Side-chain requirements for a minibinder against a Teredinibacter leucine-rich repeat protein

The target is a leucine-rich repeat domain-containing protein from Teredinibacter, possibly a single domain of it. The site considered here is made up of neighbouring strands and their adjoining loops.

Target sequence: MTIKSFYLRRLSPIFLIGYLSSCSQYEFSINERTLYDPLEFQRSVQFADTALQSCVKTNLAEKNITSADQLKRLQCGPGKISSLAGLEIFDQLQQLGLSDNAISNIETLSLLPRLTHINLANNHIIDTQPLSKLNKLQYLNLKGNVALKCASISHQTPKNDLEVIPPNHCLQASH

Starting binder, 67 residues: QRKLTKEEREALLEKYKQKAKEADKKTGKTDYLQRYKQMKKAVNELDDLDADDMAFLFRLFNGNGVQ

Predicted structure:
């Protein structure tokens, strides 16, 4: 009995490429940019959330985006988005509209360091801690997130004049 | 997409200001005018805006409350 299959899994570069379901591997492949086939990039973008995928692909086609670094503004609301997994390949995003979806997990947004404006109104967000690393954030709309822990808003980065529009139950909690 | 001229930008800003005023009439508040002012500030700080970018920014700051 040999353990050759065990070594092949650890040493196979094809297996590491197979992890392209992870955003960092897609980011690597996309960052090499195939400028000769713009439809190749748009077809290669994949998301587990089909509502997110439909929105992103529509935005890529409408704006003729041929590589991940070209997408700076994305509007994906209203809709049925519940997961942002995969969005991190667009690390040049500055303005992001995600209002009126079903989002609760926003960990992916911590990987988008250039965000300046985010609309997350009318979602299911409980904790904004993932946004605390966003040093360039200037605008954050959290209205209609009815289960949001109000204390989590205080974890936002103090380096900028950040405007936060809190849900109604957090306005009264401050007083 | 083509960059807006100064005149085209000001015309679109005036259009969106009027939409914000109409939305505030429905609520009797000044919420959408305050959001318009922040959109205007962002417009003045951003380069290379076309008409779709202006519509995006208006929706980003005001949401769907202007239906």

Nothing here has been assayed, and every structure and effect on binding is a model's prediction. Each candidate is made from, and compared with, the best design so far, called the parent. The first parent is the starting binder, which has no reliably predicted pose.

(1) What R35->E + F61->M does, in essence, is reduce predicted binding. The edits reverse a charge in the binder's helix 2 and remove an aromatic ring from helix 3. Neither design docks convincingly, so contacts cannot explain the difference, and the parent stays.

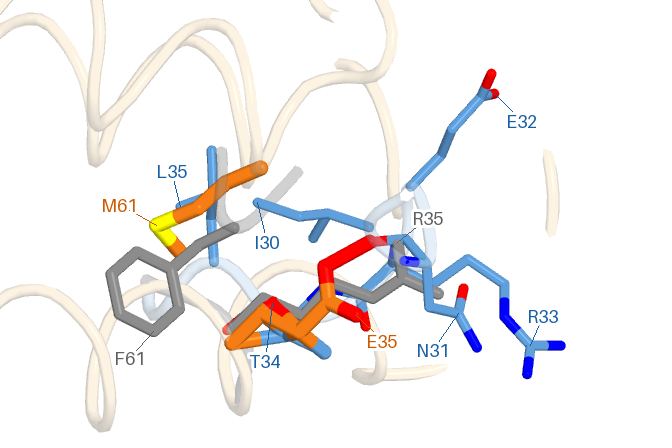
R35->E + F61->M near target residues I30 to L35, with the old binder laid onto the new pose, old side chains in gray, new ones in orange and target residues in blue. Throughout, dashed lines are the polar contacts of just the one model drawn; the text counts only contacts that most of the models share.

(2) With L60->F, predicted binding goes up. A defined pose appears, in which this helix 3 phenylalanine lies against target L96, G97, H117, I118, N119 and Y139 and forms a backbone hydrogen bond with N119. A broad, flat ring probably covers the strands better than leucine, helped by the room that G97 leaves. The edit is carried forward.

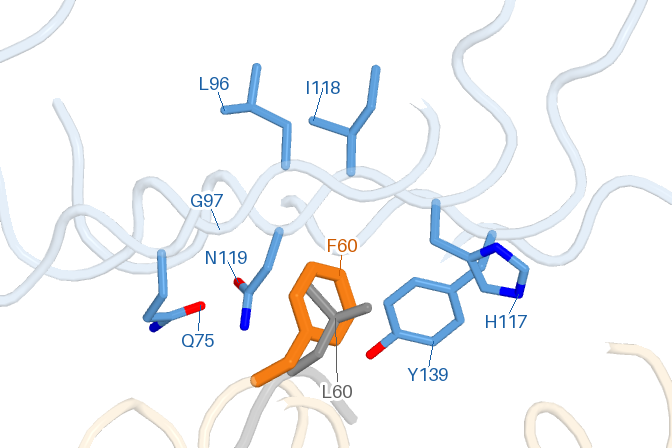
L60->F among target Q75, L96, G97, H117, I118, N119 and Y139.

(3) D53->E ranks as a heavy loser for predicted binding. In the parent, D53 of helix 3 rests against target R73 and forms a salt bridge with it; with glutamate, the binder has no dependable pose. Since the charge is unchanged, the extra methylene presumably spoils the geometry of the pair. D53 is retained.

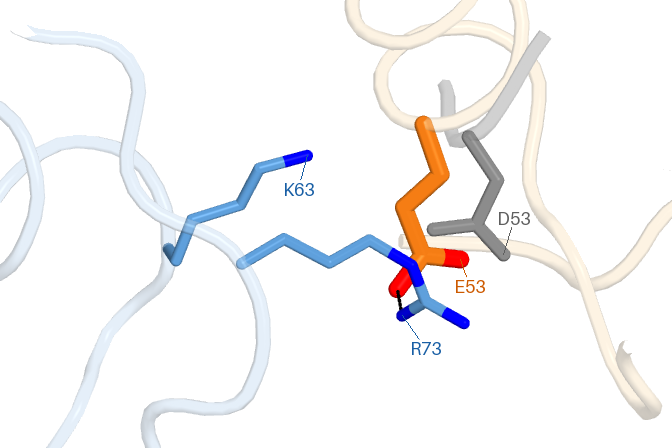
D53->E with target K63 and R73.

(4) The predicted affinity conferred by E45->Q + L57->F exceeds that of the parent. In helix 3, L57 has no lasting contact with the target, whereas F57 lies against target R73 and Q95, whose flat end groups suit an aromatic partner. Position 45, in helix 2, only grazes target Q138 in either form. Binder Q38 loses a hydrogen bond to target Y139, and D53 keeps its salt bridge but no longer packs against R73. The new ring is the likelier source of the gain, though it is not tested alone. Both edits are carried forward.

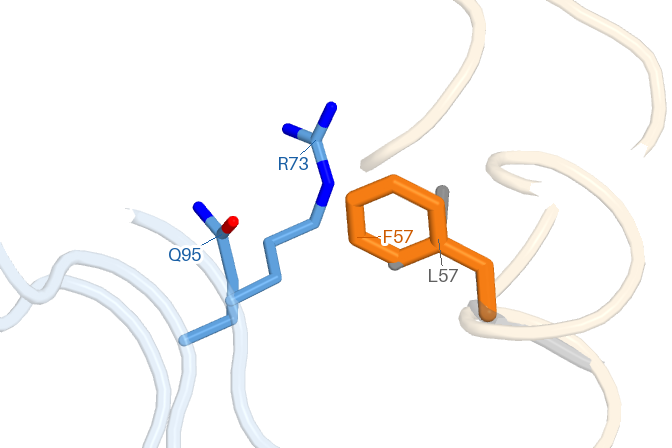
L57->F with target R73 and Q95.

(5) What F60->V + N64->T does is sharply reduce predicted binding. The parent's F60 spans several target strands, while its loop residue N64 merely brushes target S99 and D100. The candidate cannot be placed reliably. Valine is probably too small to replace the ring, but the two effects are not separated, and both edits are dropped.

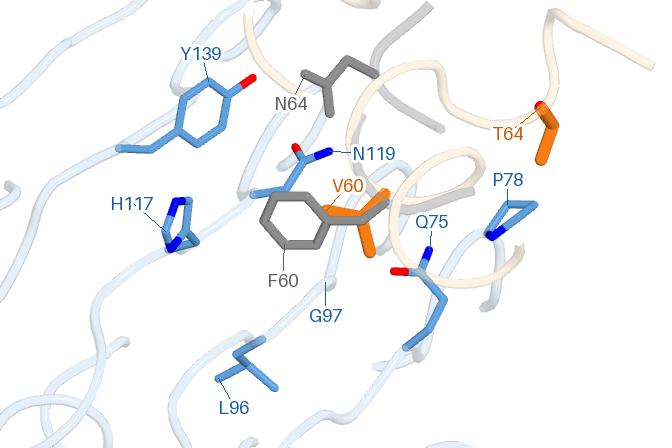
F60->V + N64->T laid onto the parent's pose, near target P78, L96, G97, H117, N119 and Y139.

(6) With D53->Y + F57->T, predicted binding falls steeply, and no clear pose remains. The edits remove both the carboxylate that pairs with target R73 and the ring that covers R73 and Q95. Either loss could be responsible, and the parent is kept.

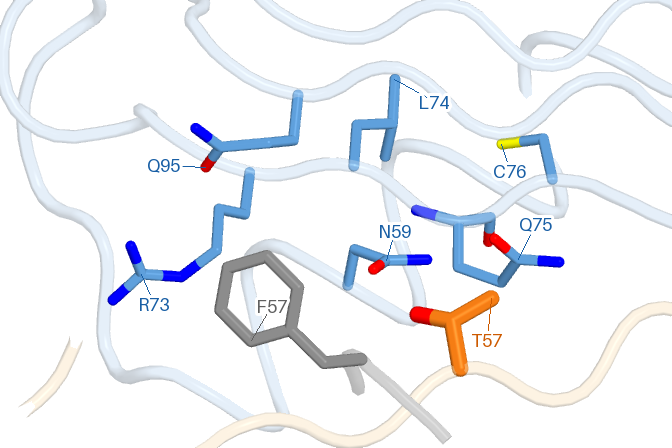
F57->T laid onto the parent's pose, near target R73, L74, Q75 and Q95.

(7) L49->F + F56->N counts as a severe loss for predicted binding. The binder's loop residue L49 hardly reaches target R73, but F56 in helix 3 sits across R73, L74, Q75 and Q95. The pose becomes uncertain, plausibly because a small amide cannot cover that surface, although the added bulk at 49 may contribute. Neither edit is kept.

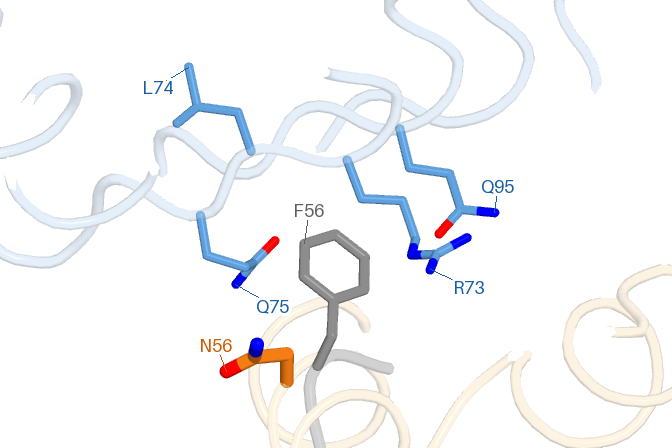
F56->N with target R73, L74, Q75 and Q95.

(8) The predicted affinity conferred by F56->Q trails that of the parent by a wide margin. This edit alone is enough to unsettle the pose. Although target R73, Q75 and Q95 are polar, they seem to serve here as a packing surface for a ring, which a flexible amide does not replace. F56 stays.

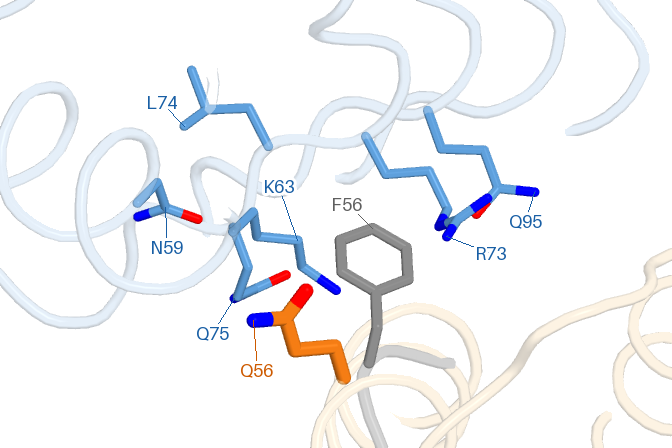
F56->Q with target R73, L74, Q75 and Q95.

(9) What F60->Y does is cut predicted binding drastically. Tyrosine keeps the ring that lies over target L96, G97 and H117 to N119, yet the binder no longer docks with any certainty. The added hydroxyl may lack room, or may be buried without a partner. The edit is discarded.

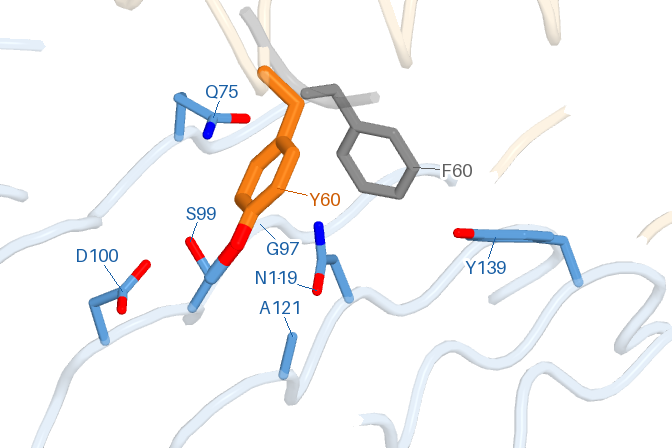
F60->Y near target Q75, G97, S99, N119 and Y139.

(10) With F57->R + F60->Y, predicted binding again drops far below the parent's, leaving no trustworthy pose. Arginine at 57 replaces a ring with a positive charge beside target R73, which could be repulsive. However, F60->Y causes a large loss by itself, so the arginine cannot be judged. The parent stands.

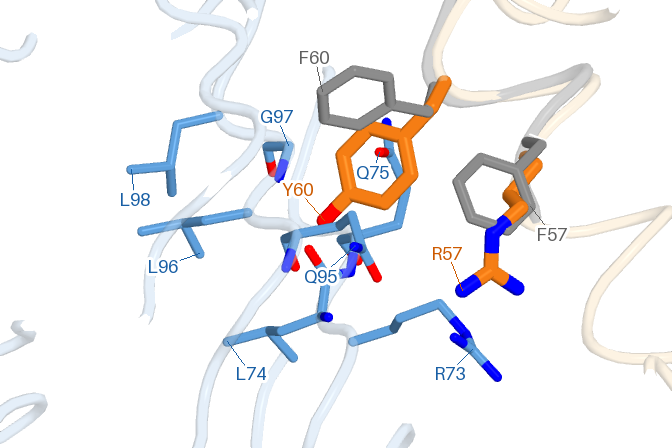
F57->R + F60->Y laid onto the parent's pose, near target R73 to Q75 and Q95 to L98.

(11) F60->E is a major loser for modelled binding. The ring's broad contact around target L96 and G97 gives way to an undefined pose. A carboxylate offers little nonpolar surface and would probably be costly to strip of water there. F60 is retained.

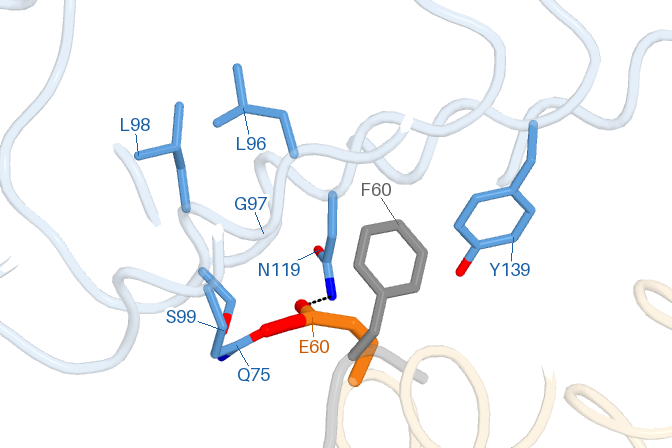
F60->E near target Q75, L96, G97, N119 and Y139.

(12) The predicted affinity conferred by E10->D + L46->Y exceeds that of the parent. In the binder's loop after helix 2, L46 just skims target R73, whereas Y46 hydrogen-bonds to target Q94 and Q95, amides well suited to a hydroxyl. Binder Q45 also gains a hydrogen bond to target Q138, while Q38 loses one to target E163. Position 10, in helix 1, makes no persistent contact in either form, so the tyrosine is the more plausible cause, though it is not isolated. Both edits are carried forward.

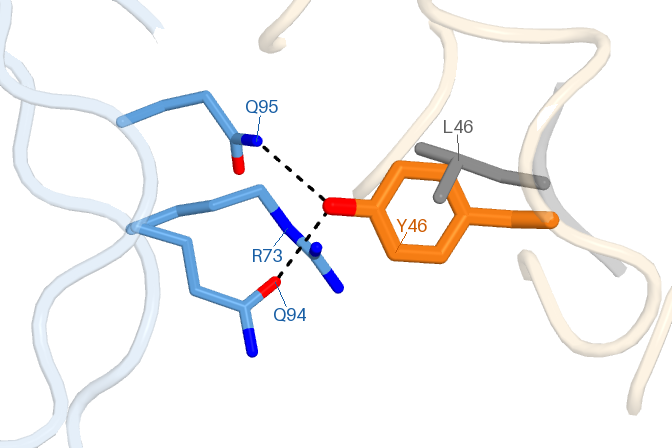
L46->Y with target R73, Q94 and Q95.

(13) What R35->Q + Q38->F does is leave predicted binding about as it was. In helix 2, Q35 hydrogen-bonds to target Y139, where R35 has no regular contact, and F38 extends the packing of Q38 from Y139 to target E163. The contacts do not explain why these additions bring no clear gain. The parent is unchanged.

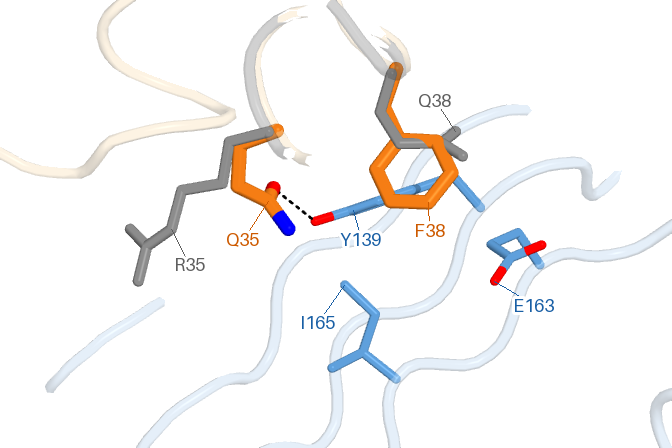
R35->Q + Q38->F with target Y139, E163 and I165.

(14) With D31->E + R35->Q, predicted binding roughly stays put. The longer E31 in helix 2 forms a salt bridge with target K143 that D31 does not, perhaps too exposed to water to matter. Q35 makes no consistent contact this time, so its earlier hydrogen bond may depend on context. Neither edit is adopted.

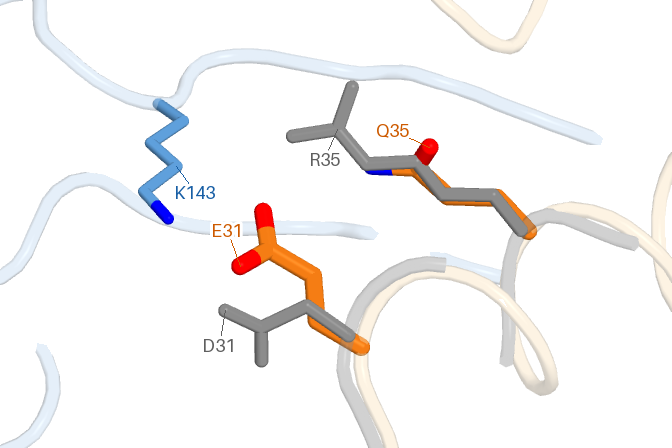
D31->E + R35->Q with target K143.

(15) F60->H ranks as a heavy loser for predicted binding. Histidine is flat and aromatic, but it does not preserve the pose in which F60 covers target L96, G97, H117, I118, N119 and Y139. Its smaller, more polar ring probably suits that patch poorly, and the edit is dropped.

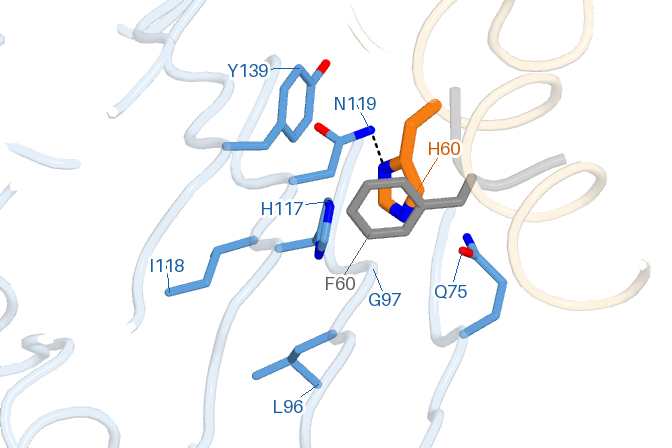
F60->H among target L96, G97, H117, I118, N119 and Y139.

The best design overall is candidate 12, which carries E10->D + E45->Q + L46->Y + L57->F + L60->F. It has a confidently modelled interface and is predicted to bind far better than the starting binder.

Final sequence: QRKLTKEERDALLEKYKQKAKEADKKTGKTDYLQRYKQMKKAVNQYDDLDADDMAFFFRFFNGNGVQ

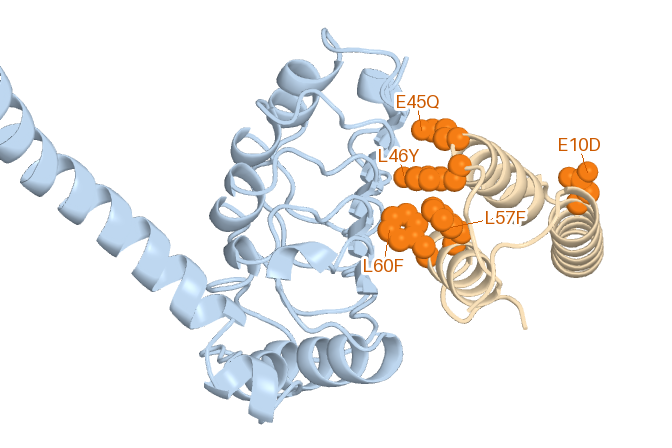
The final complex, with the target in pale blue, the binder in pale orange and side chains that differ from the start as orange spheres.

The predictions favor a binder whose helix 3 lays phenylalanines across the target's strands. F60 covers the patch around target G97, H117 and Y139, where a large ring without polar groups appears necessary: it improves on leucine, and every candidate with tyrosine, histidine, glutamate or valine there fares far worse. F56 covers target R73 to Q75 and Q95, and the short acid D53 pairs with R73. F57 beside R73 and Q95, and a hydrogen-bonding Y46 at Q94 and Q95, are also favored, though each arrives with a second edit.

Around this core, binder Q38 and F61 rest on target Y139, A42 on H117 and N64 on P78. Binder Q45 hydrogen-bonds to target Q138, and R59 lies against Q75 while bonding to the backbone of G77. The extra contacts tried at binder positions 31, 35 and 38 bring no clear predicted benefit. The changes to avoid are polar or small side chains at 56 and 60, and a longer acid at 53.